# Designing a minibinder for a hookworm MANF homolog

A tryptophan on a short helix, with lysines nearby, marks this site on the mesencephalic astrocyte-derived neurotrophic factor (MANF) homolog of Necator americanus. The binder is a helical protein of 75 residues. All structures and binding effects described here are predicted, and none is measured.

Target sequence: MLASVPVLFLMVGYVLAQQKPCEVCVKVLTDAMAKVPDKDKSSPDSIAKVIREHCKDARNKDHKFCFYIGALPESATSIMVDVSKPLSWSMPAEKVCEKLKSKDAQICELKYDKPLDWKNIDLKKMRVKELKNILNEWGEVCKGCTEKSEFVKRIEELKPKYVKEEL

Starting binder: PQSPAAIAREYEEEFERILREAGDDAAKFDAAFGELMRRFFNEHGSVQNEPEVRRMLLQLFEEYDRYMAEQARKQ

Structure prediction before any mutation:
Amino acid sequence: MLASVPVLFLMVGYVLAQQKPCEVCVKVLTDAMAKVPDKDKSSPDSIAKVIREHCKDARNKDHKFCFYIGALPESATSIMVDVSKPLSWSMPAEKVCEKLKSKDAQICELKYDKPLDWKNIDLKKMRVKELKNILNEWGEVCKGCTEKSEFVKRIEELKPKYVKEEL
Amino acid sequence: PQSPAAIAREYEEEFERILREAGDDAAKFDAAFGELMRRFFNEHGSVQNEPEVRRMLLQLFEEYDRYMAEQARKQ
């Protein structure tokens, strides 16, 4: 009865191995580096400037990451050199984030909230705060909204723009 | 194609050369190290987690940090 366990373990492990270490750090740095012109990718100062500009509009967990690395005006400390210098070496964001973990453990502890199951979600059962977080993550607003139903309607209107249907 | 051990030796040798040539010129050292790392990640990034290569990278990062800290102390 033990012959199938190794095969099942491999299949289960393969499916479950989709975790992204330091996921917020990796995403923010990847998105910011996509905005750096090729001619500037070896310049730590140019990279730092692009990261700070990217961070101006950061929301939720992205904003907290930006705060931790010193990319915001209100940041208490700055480790921007420890971010921009390795990136200028063409170090992948994943390895940069692993390196940053030793400087500030909070960086890799940042996780995005669990992805919403859009196929099974009932927006009407969610709290208004949670509905606002969905809109905020999309960078959208609900002008004049006071009732939950207005937030739900706004999200449904925007859903096709932000939620890809998997088939 | 180079083995992971051969890559690690090549980059360790290049680092030692950079260190000798820079002496106490921190700006020269920093620029040359940056060029060495850019070459590594562009040409050998796919093997960065092989044991010999990973060990080499960690050693070089530690030595870079030590050199830069020492130069800052001399300021």
């Amino acid at each position: 009865m033990l012959a199938s366990v190794p095969v099942l373990f491999l299949m289960v492990g393969y499916v479950l191995a989709q975790q992204k270490p330091c996921e917020v750090c990796v995403k923010v740095l990847t998105d910011a580096m996509a905005k750096v012109p090729d001619k500037d990718k070896s310049s730590p100062d140019s990279i730092a400037k692009v990261i700070r500009e990217h961070c101006k509009d950061a929301r939720n967990k992205d904003h907290k990451f930006c705060f931790y690395i010193g990319a915001l005006p209100e940041s208490a400390t700055s480790i921007m050199v420890d971010v921009s210098k390795p990136l200028s070496w063409s170090m992948p964001a994943e390895k940069v984030c692993e390196k940053l973990k030793s400087k500030d453990a909070q960086i890799c502890e940042l996780k995005y909230d669990k992805p919403l199951d859009w196929k099974n979600i009932d927006l009407k059962k969610m709290r208004v705060k949670e509905l606002k977080n969905i809109l905020n993550e999309w960078g959208e607003v609900c002008k004049g909204c006071t009732e939950k139903s207005e937030f739900v309607k706004r999200i449904e209107e925007l859903k096709p723009k932000y939620v890809k249907e998997e088939l | 194609p180079q083995s992971p051990a051969a890559i690690a030796r090549e980059y360790e040798e290049e680092f030692e050369r950079i260190l000798r040539e820079a002496g106490d010129d921190a700006a020269k050292f920093d620029a040359a190290f940056g060029e060495l790392m850019r070459r590594f990640f562009n040409e050998h990034g796919s093997v960065q987690n092989e044991p010999e290569v990973r060990r080499m990278l960690l050693q070089l990062f530690e030595e870079y940090d030590r050199y830069m800290a020492e130069q800052a102390r001399k300021q």

The binder's Phe33, Met37, Arg38, Phe61 and Tyr64 surround the target's Trp89. Binder Phe41 covers target Ser90, Met91, Pro92 and Lys95, while binder Asp30 and Arg54 form salt bridges with target Lys85 and Glu98, respectively. Every mutation is in the binder, and each variant is compared with the parent sequence, the best design up to that point.

## R38K

Arg38, on helix 2, rests against target Ser42 and Trp89 and hydrogen-bonds to the Ser88 backbone. What happens with lysine?

The variant is predicted to bind worse. Lys38 keeps only the Trp89 contact, and binder Phe41 loses target Lys95, although binder Asn49 gains a hydrogen bond to it. Arginine's longer reach and flat guanidinium group probably supply something that charge alone cannot.

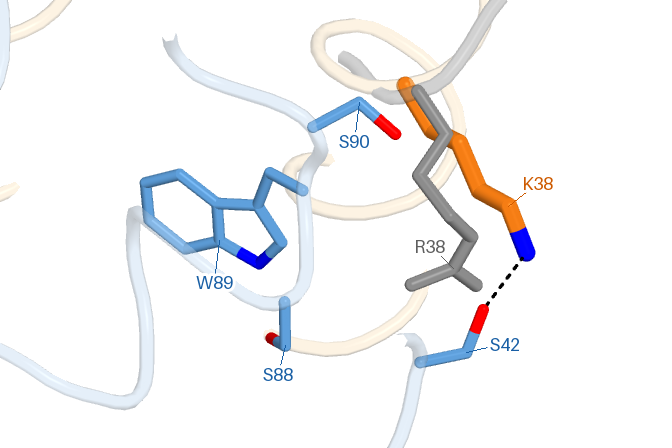
R38K beside target Ser42, Ser88, Trp89 and Ser90, with the old side chain gray, the new one orange and the target blue. These views use one predicted model apiece and draw its polar contacts as dashes; some don't hold up in repeat predictions, and the text doesn't count them.

## F41D/F61H

Phe41 lies across the target's Ser90–Pro92 loop and Lys95, while Phe61, on helix 3, meets Trp89, Met91 and Lys99. How do polar replacements fare?

Predicted binding is far worse, and no reliable pose emerges. Losing hydrophobic cover around target Met91 is a likely cause, though neither mutation is isolated.

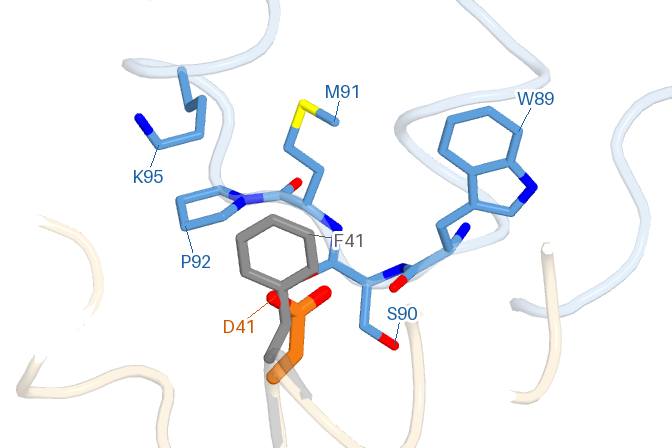
F41D, overlaid on the parent's pose, with target Trp89, Ser90, Met91, Pro92 and Lys95.

## G34A/Y64D

Gly34, on helix 2, grazes target Trp89, and Tyr64, on helix 3, leans against it. What follows from a methyl group at one and a carboxylate at the other?

Predicted binding is about the same. Ala34 still only grazes the ring, and Asp64 trades it for a salt bridge with target Lys85. Binder Asp65 also pairs with target Lys103, and binder Asn49 hydrogen-bonds to Lys95. These polar gains may offset the lost packing.

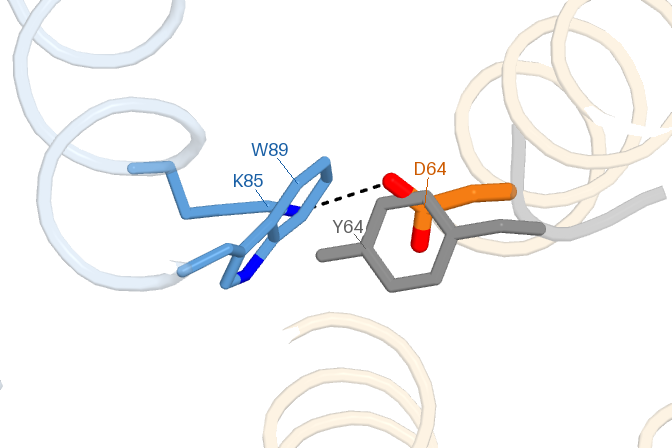
Y64D with target Lys85 and Trp89.

## N49Y/Y64T

Asn49, in a binder loop, brushes target Lys95, and Tyr64 contacts Trp89. What if the first becomes tyrosine and the second threonine?

This pair is predicted to bind far worse. Tyr49 settles against Lys95, but Thr64 has no lasting target contact. Giving up Trp89 without a replacement interaction may hurt, but Tyr49 could share the blame.

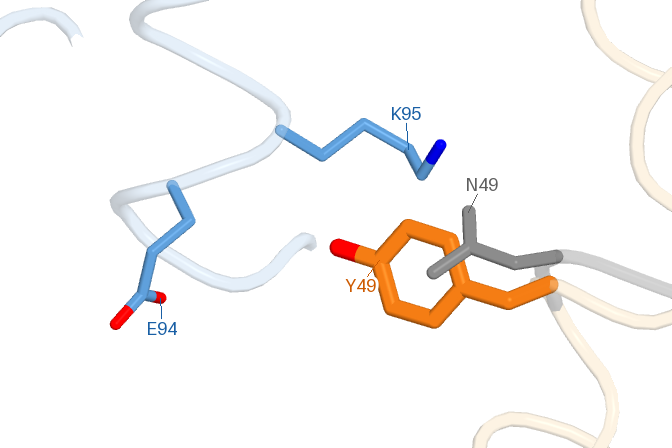
N49Y with target Glu94 and Lys95.

## Y64E

How does glutamate do in place of Tyr64, which lies against target Trp89?

It is predicted to bind worse. Glu64 leaves Trp89 and pairs with target Lys85, and the binder's Asp65 and Asn49 again engage Lys103 and Lys95. These gains match those of G34A/Y64D, so the contacts do not explain the different outcomes.

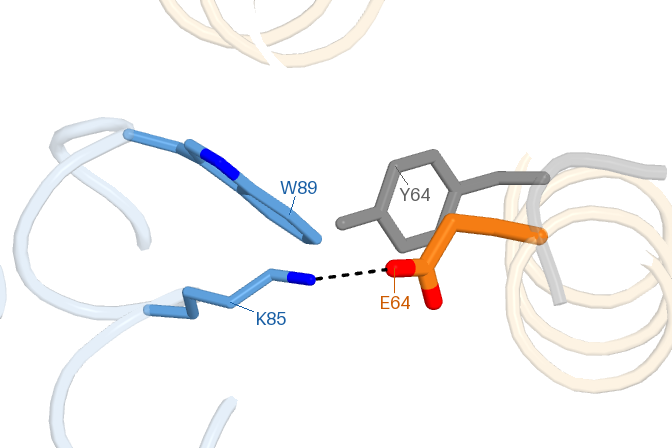
Y64E with target Lys85 and Trp89.

## F33H

Phe33, on helix 2, sits against target Trp89. What is the effect of another aromatic ring, histidine?

The model predicts worse binding, even though His33 still meets Trp89 and binder Asn49 gains a hydrogen bond to Lys95. The smaller, more polar ring is probably a poorer partner for tryptophan.

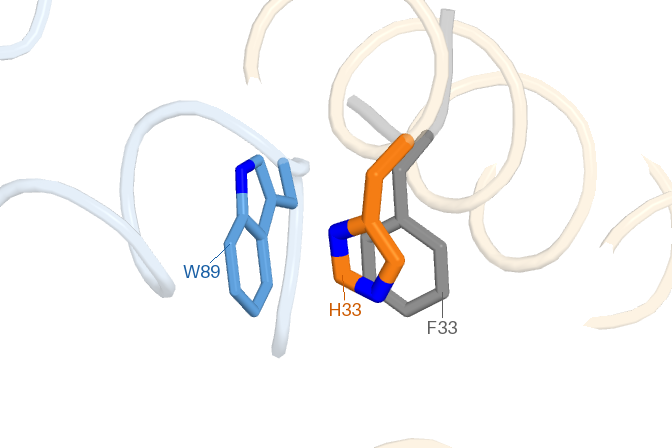
F33H with target Trp89.

## G34F

Gly34 lies at the edge of target Trp89. What does a phenyl ring do here?

The variant is predicted to bind far worse and has no dependable pose. Since alanine fits, the likely problem is size: phenylalanine may occupy space that Trp89 needs.

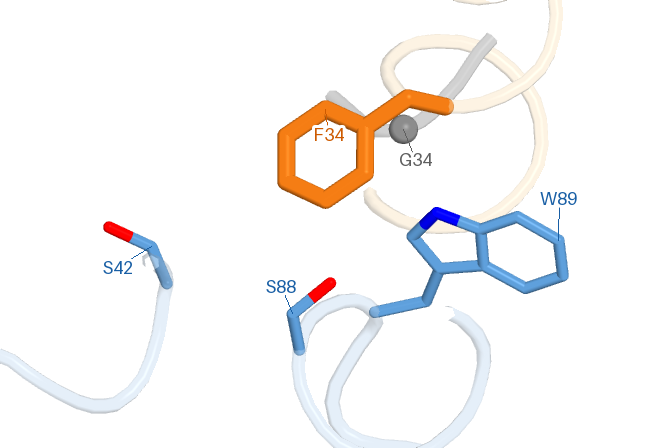
G34F with target Ser42, Ser88 and Trp89.

## D30N/R38D

Asp30, on helix 2, pairs with target Lys85, and Arg38 contacts Ser42, Ser88 and Trp89. What if one charge is removed and the other reversed?

Binding is predicted to be far worse, with no trustworthy placement of the binder. Asparagine cannot form a salt bridge, and aspartate cannot donate arginine's hydrogen bond. Either loss could matter.

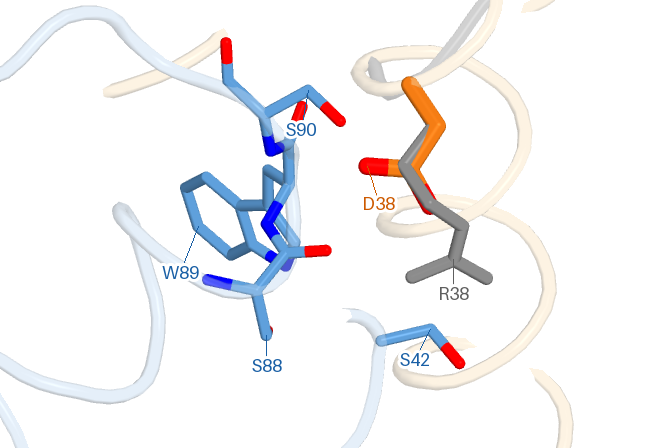
R38D, overlaid on the parent's pose, with target Ser42, Ser88, Trp89 and Ser90.

## D30Q/D65L

Asp30 forms a salt bridge with target Lys85, while Asp65, on helix 3, only skims Lys99. How does the binder respond when both become neutral?

It is predicted to bind far worse, and its pose becomes uncertain. Removing two acids from a surface facing lysines plausibly weakens attraction, though their separate shares are unknown.

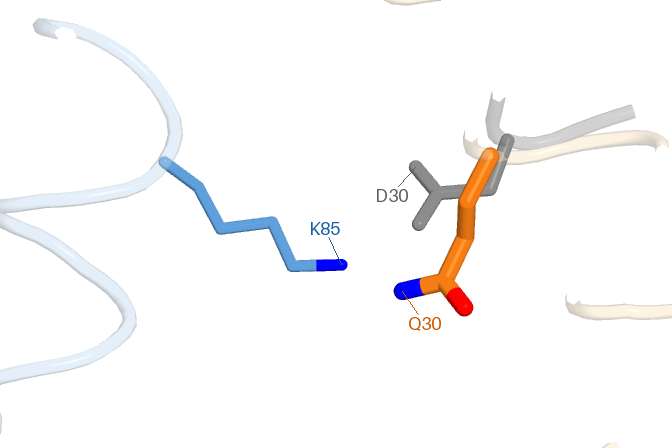
D30Q with target Lys85.

## L58T/E63M

Leu58 and Glu63, both on helix 3, make no consistent target contact. What comes of threonine and methionine here?

The variant is predicted to bind better and becomes the parent sequence. Neither new residue holds a target contact, so the contacts leave the gain unexplained. A change in the binder's own helix packing is possible, but neither mutation can be credited alone.

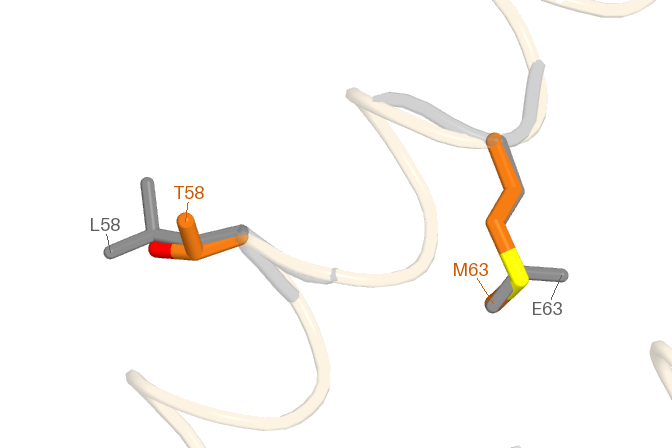
L58T/E63M, with no target residue close enough to draw.

## G34A

Gly34 has only glancing contact with target Trp89. What does alanine do by itself?

Predicted binding is essentially unchanged, and the parent sequence stays. Ala34 touches Trp89 just as lightly, suggesting room for a methyl group but little reward.

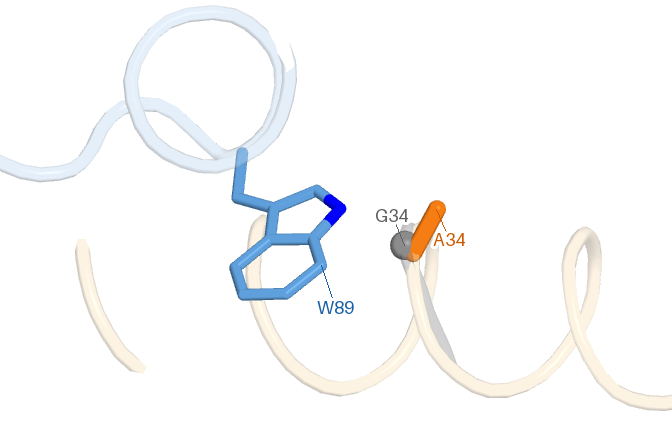
G34A with target Trp89.

## N49M

Asn49 sits at the fringe of target Lys95. How does methionine compare?

The two are predicted to bind about equally. Met49 makes the same faint contact, so this loop position probably contributes little with either residue.

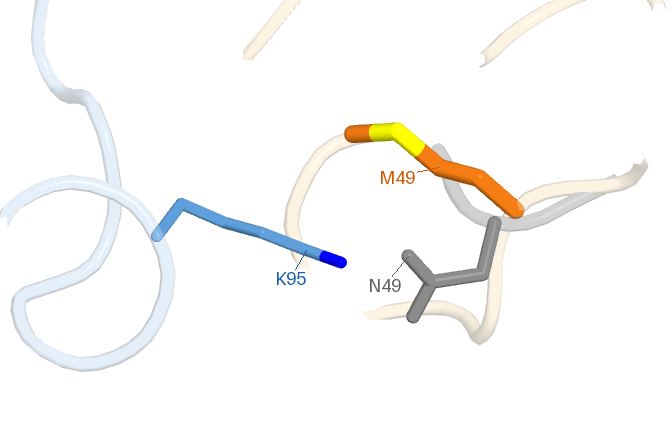
N49M with target Lys95.

## Y64R

In the current parent sequence, Tyr64 both contacts target Trp89 and hydrogen-bonds to Lys85. What happens with arginine?

Worse binding is predicted. Arg64 still lies against Trp89 but brings a positive charge close to Lys85. Repulsion in place of a hydrogen bond is the likely cost.

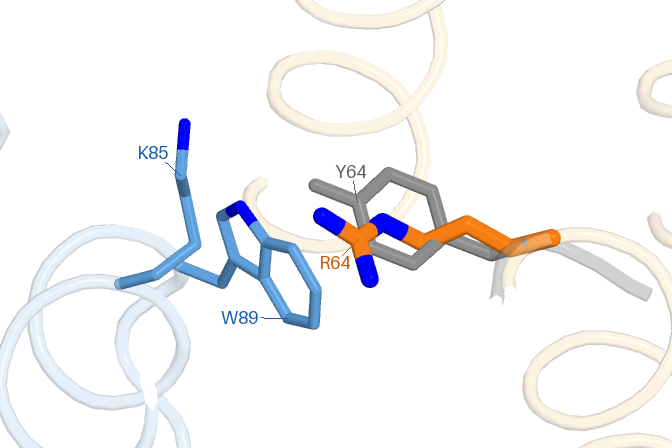
Y64R with target Lys85 and Trp89.

## E12R

Glu12, on helix 1, has no regular contact with the target. What does reversing its charge do?

It makes little difference to predicted binding. Arg12 also stays clear of the target, presumably too distant for its charge to matter.

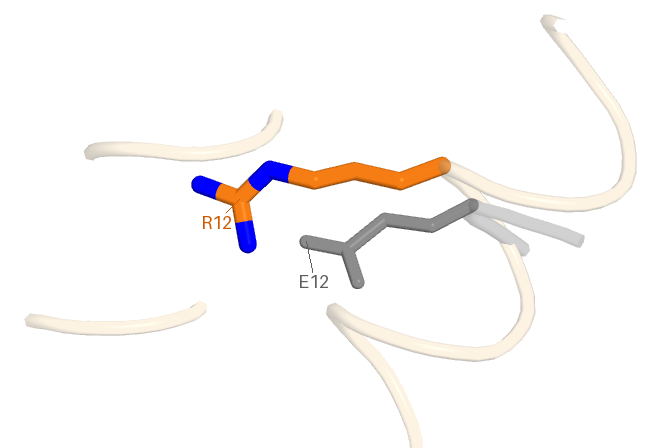
E12R, with no target residue near enough to show.

## D30W/F33M

Asp30 pairs with target Lys85, and Phe33 rests on Trp89. How do tryptophan and methionine fare in their places?

The variant is predicted to bind far worse and lacks a convincing pose. Lost charge, added bulk and the missing phenyl ring could each contribute. Every variant that replaces Asp30 shows a large drop, but each also carries a second mutation.

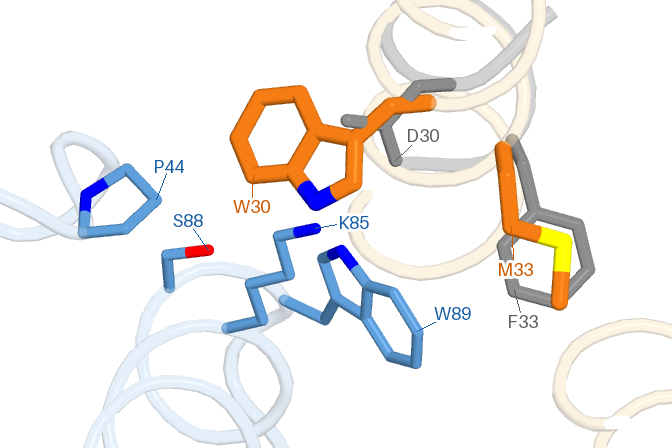
D30W/F33M with target Pro44, Lys85, Ser88 and Trp89.

## R38L/N42R

Arg38 reaches target Ser42, Ser88 and Trp89, while binder Asn42, a helical turn away, brushes Ser90. What if leucine takes position 38 and arginine position 42?

The pair is predicted to bind worse. Leu38 keeps only Trp89, and Arg42 finds no stable partner, although binder Gln48 gains contact with target Pro92 and binder Asp65 pairs with Lys99. As with R38K, losing the serine contacts may be responsible.

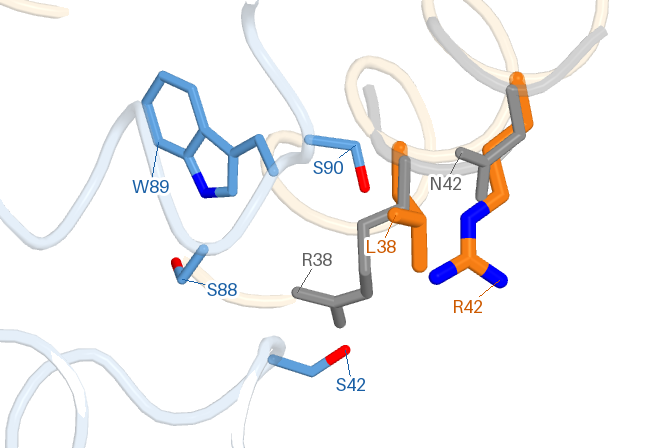
R38L/N42R with target Ser42, Ser88, Trp89 and Ser90.

## F61Y

Phe61 nestles among target Trp89, Met91 and Lys99. What does one added hydroxyl do?

The binder is predicted to bind far worse. Tyr61 retains only Met91, and binder Tyr64 loses its hydrogen bond to Lys85. The hydroxyl probably cannot be accommodated without shifting the ring and disturbing its neighbors.

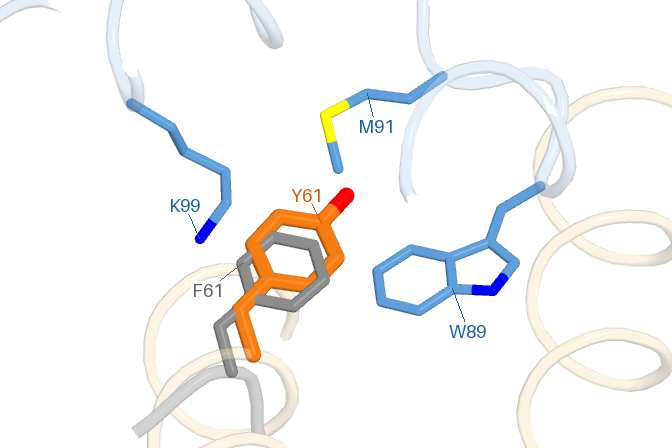
F61Y with target Trp89, Met91 and Lys99.

## Q48M

Gln48, in the loop between helices 2 and 3, lies along target Lys95. What is the result with methionine?

This variant is predicted to bind better and becomes the parent sequence. Met48 contacts both Pro92 and Lys95, although binder Tyr64 loses its hydrogen bond to Lys85. A flexible nonpolar side chain likely suits the proline ring and the hydrocarbon stem of lysine.

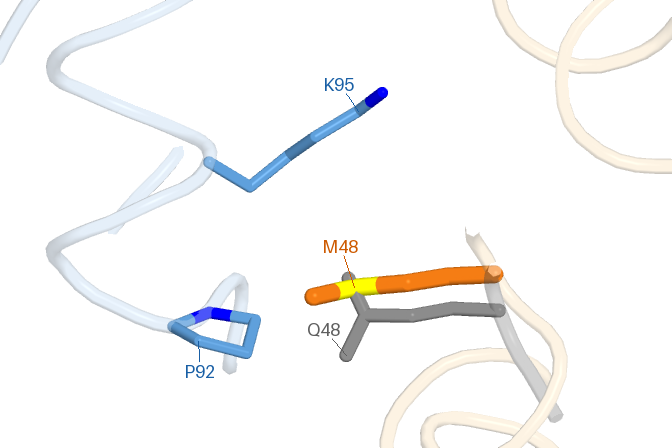
Q48M with target Pro92 and Lys95.

## The resulting design

The best design carries Q48M/L58T/E63M. It is predicted to bind far better than the starting binder, and its interface is modelled with confidence.

Final binder: PQSPAAIAREYEEEFERILREAGDDAAKFDAAFGELMRRFFNEHGSVMNEPEVRRMLTQLFEMYDRYMAEQARKQ

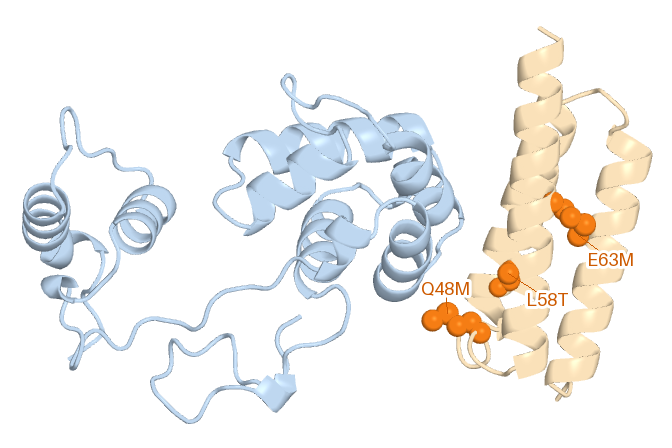
The whole final complex, with the target pale blue, the binder pale orange and side chains that differ from the start as orange spheres.

## What this target wants

The predictions favor a close, largely nonpolar fit around target Trp89 and Met91. That means phenylalanine at binder positions 33 and 61, tyrosine at 64 (though aspartate is tolerated alongside G34A), and glycine or alanine at 34. Binder Met37 and Phe41 complete this surface, although neither is varied alone. Methionine at 48 extends it over target Pro92 and Lys95.

At the rim, the predictions favor arginine at binder position 38 for the target's Ser88 backbone and, on evidence from paired mutations, aspartate at 30 for Lys85. Binder Arg54 pairs with target Glu98 but sits near the like charge of Lys95, and is untested. Thr58 and Met63 help as a pair for reasons the contacts do not reveal.

The changes to avoid are bulk at binder position 34, a polar ring at 33, a hydroxyl at 61 and positive charge beside target Lys85. A new salt bridge does not guarantee better predicted binding when it comes at the expense of packing.